User: What stands out on this target, the TonB C-terminal domain-containing protein from Rhodanobacteraceae, is an aspartate in an exposed loop, an acid with greasy neighbors. I have an antibody Fv posed against it, and I want to learn which mutations help.
Target sequence: MQASRVFRPLLLSALVLAAPAWAQNLRKVDPEHLPQYWVMIKQSVDVDIPNSGVNLDKPGCAAISYTIGTDGVPRDLKIEKVVPPGDLGQVALSAVKNFRYGPTLANRINEPVRTYYVVPFNAPPGPDGQRQVMAPCRLTGYGTP
Starting binder, VH and VL: VH: QVQLTESGPGLVAPSQSLSITCTVSGFYSPFSRDHWVRQPPGKGLEWLVVITSDGSTSYNSALKSRLSISKDNSKSQVFLKMNSLQTDDTAMYYCARIFLNHYWGQGTTLTVSS VL: DIELTQSPATLSVTPGDSVSLSCRASQSVKRKLHWYQQKSHESPRLLIKYERILSSGIPSRFSGSGSGTDFTLSINSVETEDFGMYFCQQNYELILTFGGGTKLEIK

In silico complex, binder last:
Amino acid sequence: MQASRVFRPLLLSALVLAAPAWAQNLRKVDPEHLPQYWVMIKQSVDVDIPNSGVNLDKPGCAAISYTIGTDGVPRDLKIEKVVPPGDLGQVALSAVKNFRYGPTLANRINEPVRTYYVVPFNAPPGPDGQRQVMAPCRLTGYGTP
Amino acid sequence: QVQLTESGPGLVAPSQSLSITCTVSGFYSPFSRDHWVRQPPGKGLEWLVVITSDGSTSYNSALKSRLSISKDNSKSQVFLKMNSLQTDDTAMYYCARIFLNHYWGQGTTLTVSS
Amino acid sequence: DIELTQSPATLSVTPGDSVSLSCRASQSVKRKLHWYQQKSHESPRLLIKYERILSSGIPSRFSGSGSGTDFTLSINSVETEDFGMYFCQQNYELILTFGGGTKLEIK
């Protein structure tokens, strides 16, 4: 009889656990696999620059994570990494908030995804320079087929 | 570093067309904008046209009917075309790549003279 | 289009003087106002970006201030290499506009 009353809190906990589970079911997609779901259709050069201006001229990168909503608009933007430490993260965040995405033909339901973008800054010339500058900002925990 | 180099014809007769190429060395940036700006002798800077990384363009309204911009990403080149040249189109022509930093080419002189 | 009005048109000074150059925008450009130096037959050289951030390699005697529509470039203790033309430029919109310039010349 008292086990049935424990079930009532467990039923509430099961409903709450189901609700947290739906909050945790957001698909994480790395930049290499993002084109399977969403294609960038607009980006803007309109950035916000902090007055401090720390390390703006240094070679570096910033990683910004965000959710692409059903409307293709980035939400819940977060600065995950900034190399070197300084204001490049805020610059990158302000740029990424202006991205717009369209769903692919395979993404018929406009499935929201969690993804990230690495913004390179002041990279040395040549293709290796850009890769070297971006490497420290690569995130783990995204992208499984 | 980003480096920009303009190349063009130098001397052109009135009524003809201009074609100038900007070659950009350095990394690609998805947020940069590529501009053409000219400066007549002894005068200020006059903005002509922009192309964004996504291919959107905007033109100086007074010159819009005579201007076009395009780019070839595989060659890292930005192109300016200008039709119906007049003697008052004589100027130094610059390309510039603008995002967080502002990079300018050395410029190329155009003289329009009969 | 956003118009930028620079004043004065010419500023005659002796090395060691401190000076201020004004740029006024026809509408707010927020902090997207930049200052260039240009010497004869040279490309524009960026001095100050985003209102007050000193560009790399620019001496600390240069500074920027203002916001919105009213901007000032200040040079503390002018040196002989500072003589030349100074332009403000905005990129608040897709279209760039430039001020008419202030000539800084030796008295």

Advisor: That aspartate is D46. Unprefixed residues are the target's; H: and L: mark the binder's chains, each numbered straight through. Every structure and outcome we discuss is computed, not measured in an experiment.

In the starting model, L:K32 forms a salt bridge with D46, and L:R31 hydrogen-bonds to N51 and the backbone of I49. H:F31 sits against A95, F99 and V119, while H:F99 and H:L100 cover F121. The site therefore mixes acidic loops with a hydrophobic patch. This design is the first incumbent.

User: Start with H:S58A in CDR-H2. The serine has no steady target contact. Is predicted binding preserved in this variant?

Advisor: Yes, essentially preserved in the prediction, so the incumbent stays. A58 touches nothing steadily either. Trading one small side chain for another away from the contact surface probably matters little.

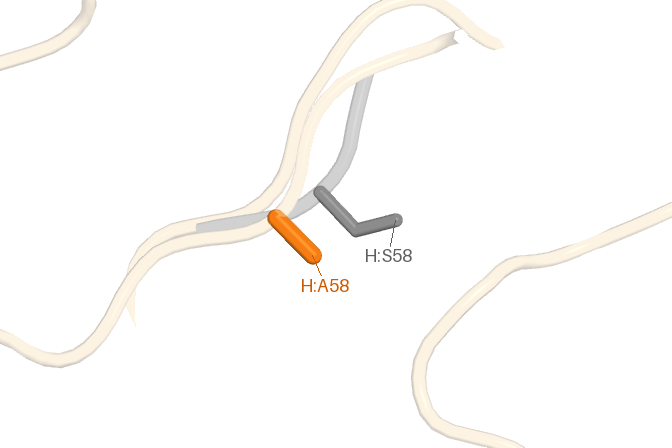
H:S58A, with the old side chain gray and the new one orange; no target residue (blue elsewhere) is close enough to be drawn. Only one of the repeated predictions is pictured each time, with dashes for its possible hydrogen bonds; a bond that most other predictions lack is treated as absent in the text.

User: Next, H:F31L in CDR-H1, H:S53G in CDR-H2 and L:S56W in CDR-L2. F31 packs against A95, F99 and V119, S53 only grazes Q43, and S56 contacts D57, including a hydrogen bond from its backbone. Quick sanity check: gain, loss or wash?

Advisor: A predicted wash, and the incumbent stays. The pose shifts: L31 now meets M40, Q43, F99 and Y117, and W56 covers P59 and the N122–P125 stretch. G53 still only grazes Q43. Leucine is also hydrophobic, which may help it stand in for phenylalanine, but the three mutations can't be separated.

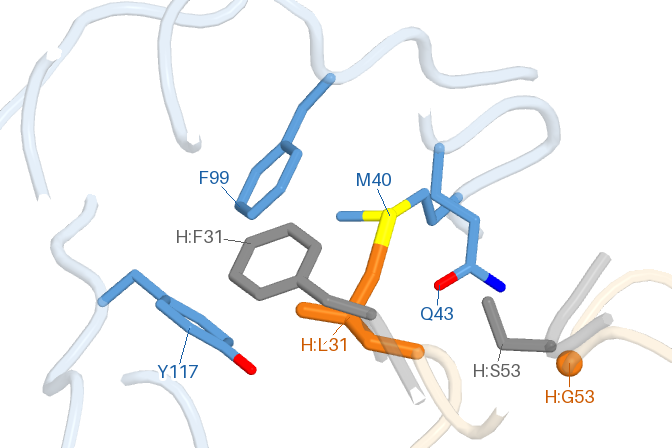
H:F31L and H:S53G near M40, Q43, F99 and Y117, with the old binder laid onto the new pose.

User: What about L:R52S in CDR-L2? The arginine comes only loosely near N51. Would this variant hurt the binder's predicted grip?

Advisor: No, predicted binding holds steady, and the incumbent is unchanged. S52 has no steady contact, though elsewhere H:R33 gains a hydrogen bond to the backbone of V45. The arginine had little contact to lose, which probably explains the small effect.

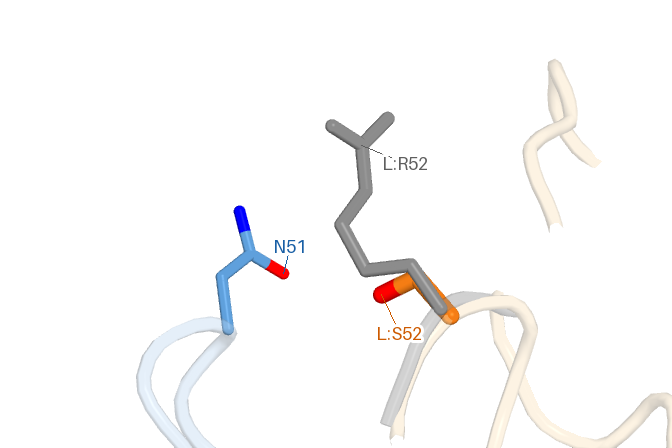
L:R52S beside N51.

User: Now H:Y28G in CDR-H1, with L:Y50G and L:L54Y in CDR-L2. Y28 hydrogen-bonds to Q130 through its backbone, Y50 packs against V47 and I49, and L54 is only loosely near D57. Real talk, is this bad news for binding?

Advisor: Yes, predicted binding suffers, and the incumbent stays. G28 makes only loose approaches to P120 through A123, while G50 and Y54 have no steady contact. L:R31 also stops packing against N51. Glycine has no side chain to cover V47 and I49, a plausible part of the loss, but no single mutation can be blamed.

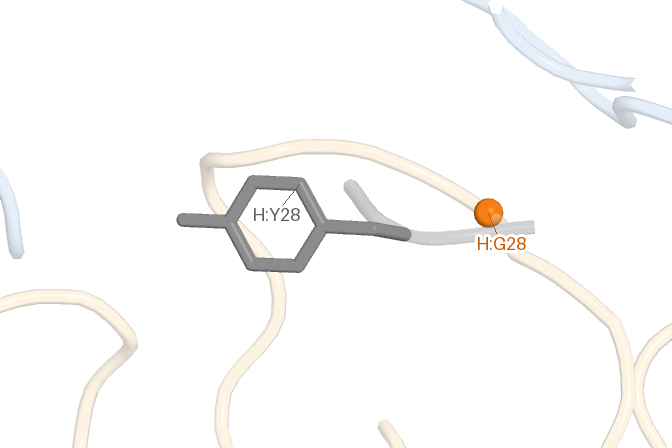
H:Y28G, with the old binder laid onto the new pose; no target residue is close enough to be drawn.

User: Try H:R33F in CDR-H1, H:F99Y in CDR-H3 and L:R31Y in CDR-L1. R33 packs against V45, F99 against V47 and F121, and L:R31 has its hydrogen bonds to N51 and the backbone of I49. Does this variant make the association less stable?

Advisor: Yes, far less stable by prediction, and the incumbent stays. The model can't settle on a trustworthy arrangement, so there are no new contacts to interpret. Two positive charges disappear beside a site with acidic residues, which may contribute, but the mutations are not tested separately.

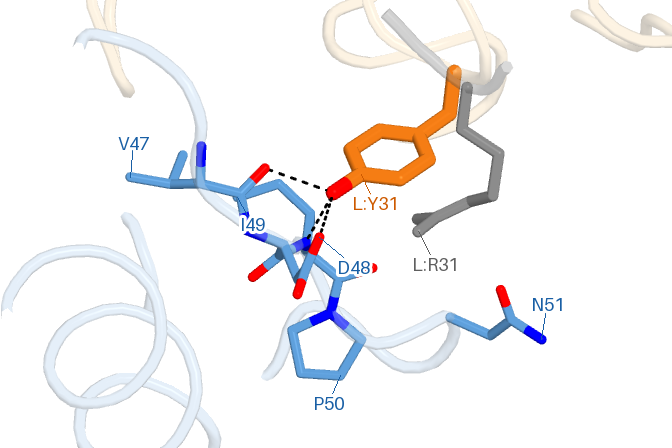
L:R31Y near V47, D48, I49, P50 and N51.

User: Then H:P30S and H:F31N in CDR-H1, plus L:L54M in CDR-L2. P30 packs against Y117, F31 against A95, F99 and V119, and L54 is only loosely near D57. Should I expect a boost in binding?

Advisor: No, expect a decline in predicted binding; the incumbent stays. N31 packs against V45 instead of the old trio, S30 is only loosely near P120 and Q130, and M54 has no steady contact. H:N101 gains a hydrogen bond to the backbone of L56, while H:F27 loses Q130. Polar asparagine is probably a poorer match for the hydrophobic patch, though its share of the decline isn't isolated.

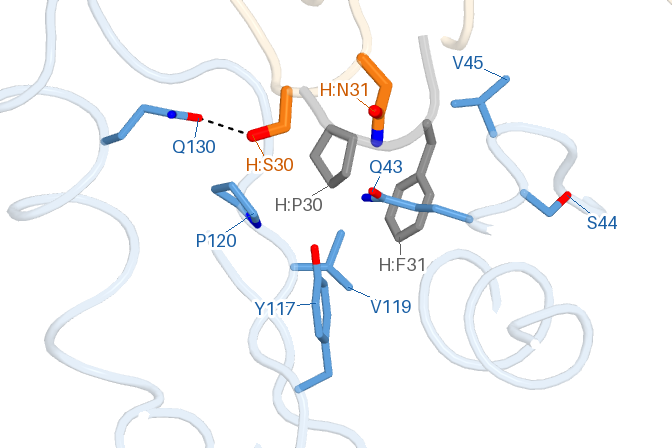
H:P30S and H:F31N near Q43, S44, V45, Y117, V119, P120 and Q130.

User: Back to CDR-H1 position 28, this time with H:Y28S alone. The tyrosine's contact is that backbone hydrogen bond to Q130. Is predicted binding preserved?

Advisor: Yes, it comes out about level, and the incumbent keeps Y28. S28 sits only loosely near P120 and Q130. Since the old hydrogen bond came from the backbone, the tyrosine side chain may simply not be contributing much.

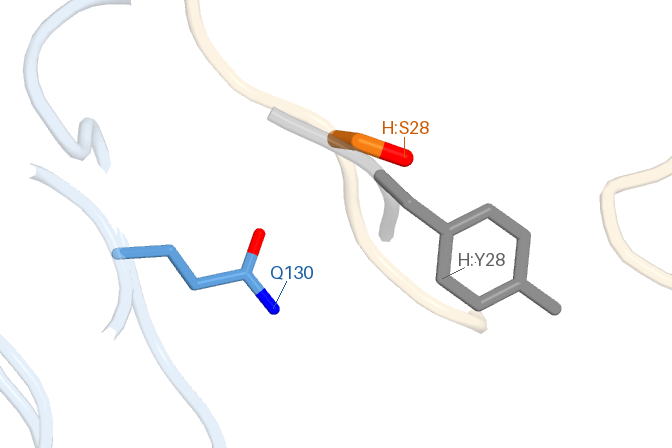
H:Y28S near Q130.

User: Quick check on H:F31P in CDR-H1, L:R31K in CDR-L1 and L:L54D in CDR-L2. F31 packs against A95, F99 and V119, L:R31 hydrogen-bonds to N51 and the backbone of I49, and L54 is only loosely near D57. Gain, loss or wash?

Advisor: A large predicted loss, so the incumbent stays. Again the model offers no reliable pose, so the new contacts can't be read. Proline restricts the backbone and lacks phenylalanine's aromatic ring, and D54 adds a negative charge near D57. Either could matter; this variant can't say which.

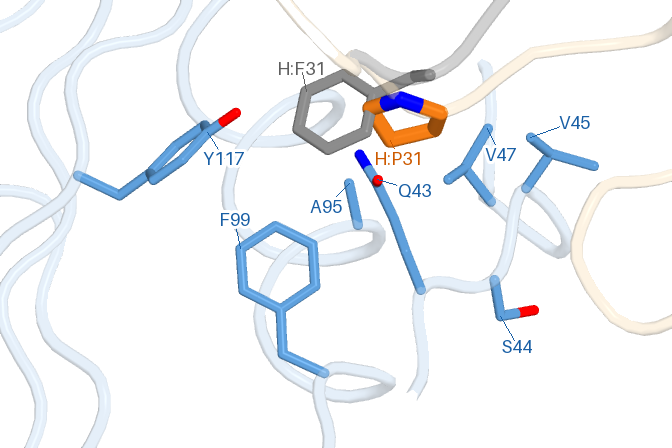
H:F31P near Q43, S44, V45, V47, A95, F99 and Y117.

User: Now H:S29N in CDR-H1, with L:N91S and L:Y92R in CDR-L3. None of the three old residues holds a steady target contact. Would this hurt the predicted grip?

Advisor: No, it improves it, and this variant becomes the incumbent. R92 forms a salt bridge with D46, N29 comes loosely near P120, F121 and N122, and S91 still touches nothing. H:Y28 now packs against Q130, while H:F27 loses Q130, H:P30 loses Y117 and H:N101 loses its hydrogen bond to N122. The new opposite-charge pairing is a reasonable explanation, but the mutations arrive together.

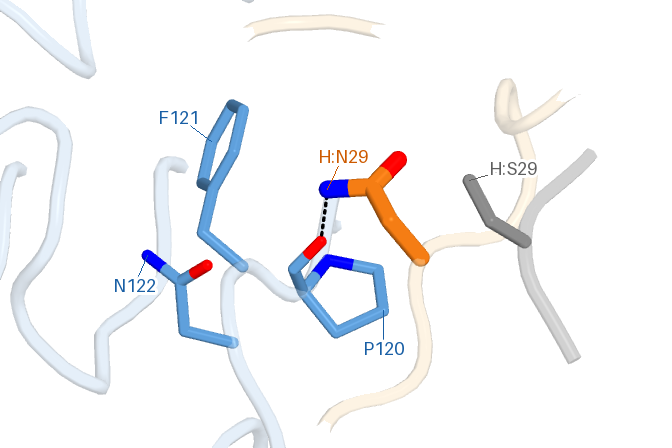
H:S29N near P120, F121 and N122.

User: On that new incumbent, take H:F31P by itself. F31 still packs against A95, F99 and V119. Real talk, is it bad news for binding?

Advisor: Yes, predicted binding suffers badly, and the incumbent stays. No dependable pose emerges. Here proline is the only change, so it is enough to cause a large loss on this background. Losing the aromatic side chain and constraining the loop are both plausible reasons.

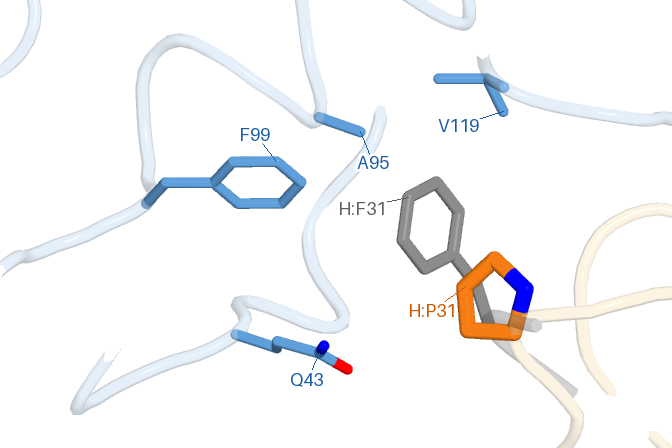
H:F31P near Q43, A95, F99 and V119.

User: Next, H:L100A and H:N101R in CDR-H3, with L:R52S in CDR-L2. In the incumbent, L100 packs against I49, V91 and F121, N101 is only loosely near D57, and R52 packs against N51. Is the association less stable?

Advisor: Yes, much less stable by prediction, and the incumbent stays. That happens even though R101 gains a salt bridge with D57. A100 has no steady contact, and S52 only skims N51. Elsewhere, H:F27 reaches P59 and H:F99 reaches V91. Alanine's smaller hydrophobic side chain probably leaves the patch less covered, but the three changes remain entangled.

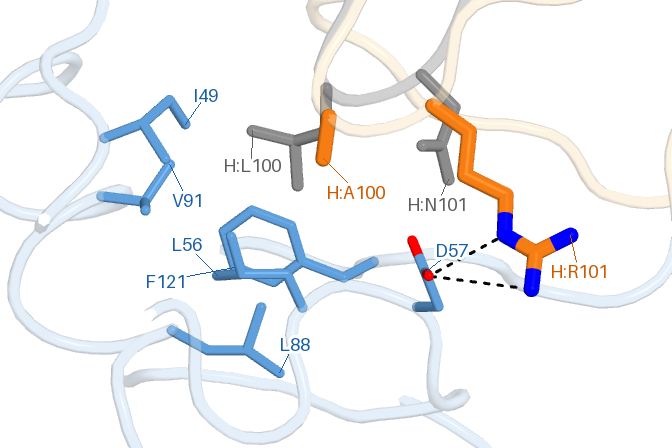
H:L100A and H:N101R near I49, L56, D57, L88, V91 and F121.

User: Position 28 again, with H:Y28T alone in CDR-H1. The tyrosine packs against Q130 in this incumbent. Should I expect a boost?

Advisor: Yes, a boost is predicted, and this variant becomes the incumbent. T28 trades the Q130 contact for backbone-to-backbone hydrogen bonds with N122 and A123, and H:F27 gains P59. Those added contacts may account for the gain. Small size alone isn't a full explanation, since serine at this position comes out level on the earlier incumbent.

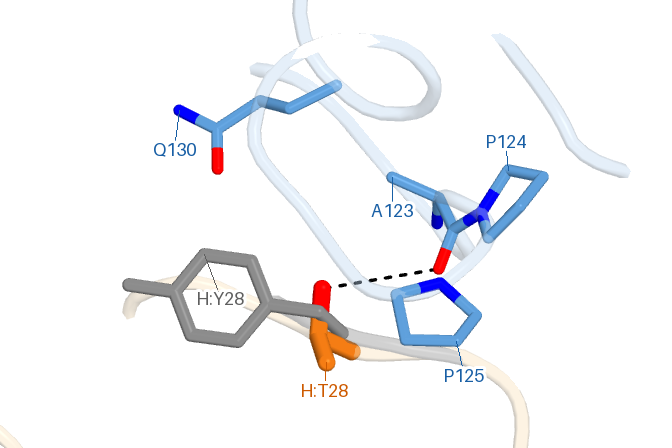
H:Y28T near A123, P124, P125 and Q130.

User: Now H:S56I in CDR-H2, with L:E93N and L:I95K in CDR-L3. None of the old residues has a steady contact. Is predicted binding preserved?

Advisor: Preserved and improved, so this variant becomes the incumbent. I56 packs against K42, Q43 and S44, while N93 and K95 make no steady contact. The larger hydrophobic side chain likely adds useful surface, though the contacts can't rule out a contribution from the light-chain changes.

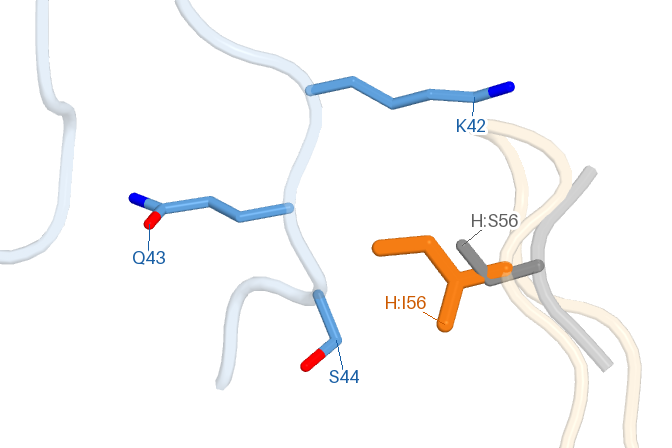
H:S56I near K42, Q43 and S44.

User: And H:F31G alone in CDR-H1? Here F31 packs against V45, A95, F99 and V119. Gain, loss or wash?

Advisor: A predicted loss, and the incumbent stays. G31 only skims V45. H:F99 also loses F121, and H:L100 loses L56 and V91. With no side chain, glycine leaves the hydrophobic patch uncovered, the likeliest reason for the decline.

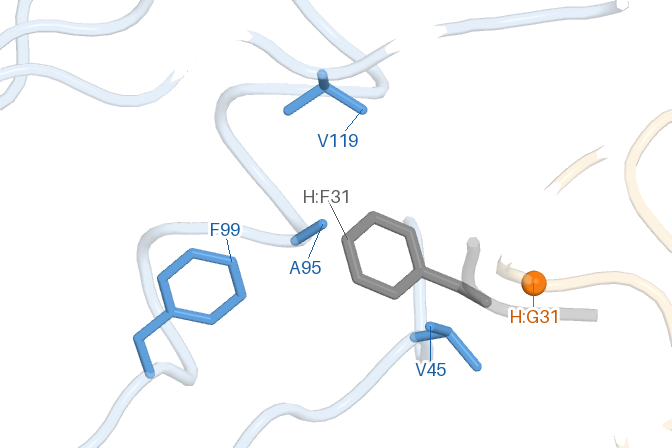
H:F31G near V45, A95, F99 and V119.

User: So which design finishes best?

Advisor: The incumbent carrying H:Y28T, H:S29N, H:S56I, L:N91S, L:Y92R, L:E93N and L:I95K. Its predicted binding is far better than the starting design's, and its modelled interface is confident. N29 now hydrogen-bonds to N122, although the L:R92 salt bridge with D46 is no longer among the listed contacts.
Final binder, VH and VL: VH: QVQLTESGPGLVAPSQSLSITCTVSGFTNPFSRDHWVRQPPGKGLEWLVVITSDGITSYNSALKSRLSISKDNSKSQVFLKMNSLQTDDTAMYYCARIFLNHYWGQGTTLTVSS VL: DIELTQSPATLSVTPGDSVSLSCRASQSVKRKLHWYQQKSHESPRLLIKYERILSSGIPSRFSGSGSGTDFTLSINSVETEDFGMYFCQQSRNLKLTFGGGTKLEIK

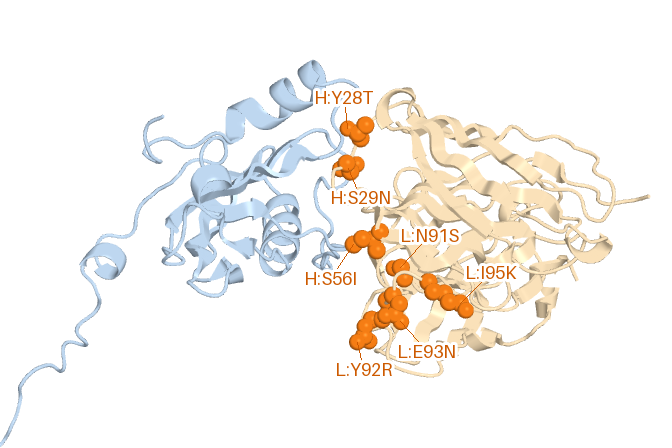
The whole final complex, with the target pale blue, the binder pale orange and the side chains that differ from the start as orange spheres.

User: What does this target want from a binder?

Advisor: The predictions favor a large hydrophobic side chain at H:31, facing V45, A95, F99 and V119. Phenylalanine is the best-supported choice, and leucine is tolerated in a combined variant. Avoid proline and glycine, which both lose when tested alone; asparagine is suspect but not isolated.

Keep H:L100 and H:F99 over the patch around F121. Their replacements appear only in losing combinations, so that advice is more tentative. At H:28, threonine is favored and serine is tolerated, while glycine appears only in a losing combination. Isoleucine at H:56 is a promising partner for K42 through S44, and asparagine at H:29 can reach N122, but neither benefit is isolated.

For the acidic loops, keep L:K32 facing D46 and L:R31 facing N51 and the backbone of I49. K32 is never varied, and changes to R31 are never isolated, so these choices rest mainly on their contacts. L:R92 may add useful positive charge near D46. L:R52 looks replaceable on the starting design. Above all, a new salt bridge shouldn't be bought with lost hydrophobic cover: the variant that gains one to D57 while shrinking H:L100 is predicted to do far worse.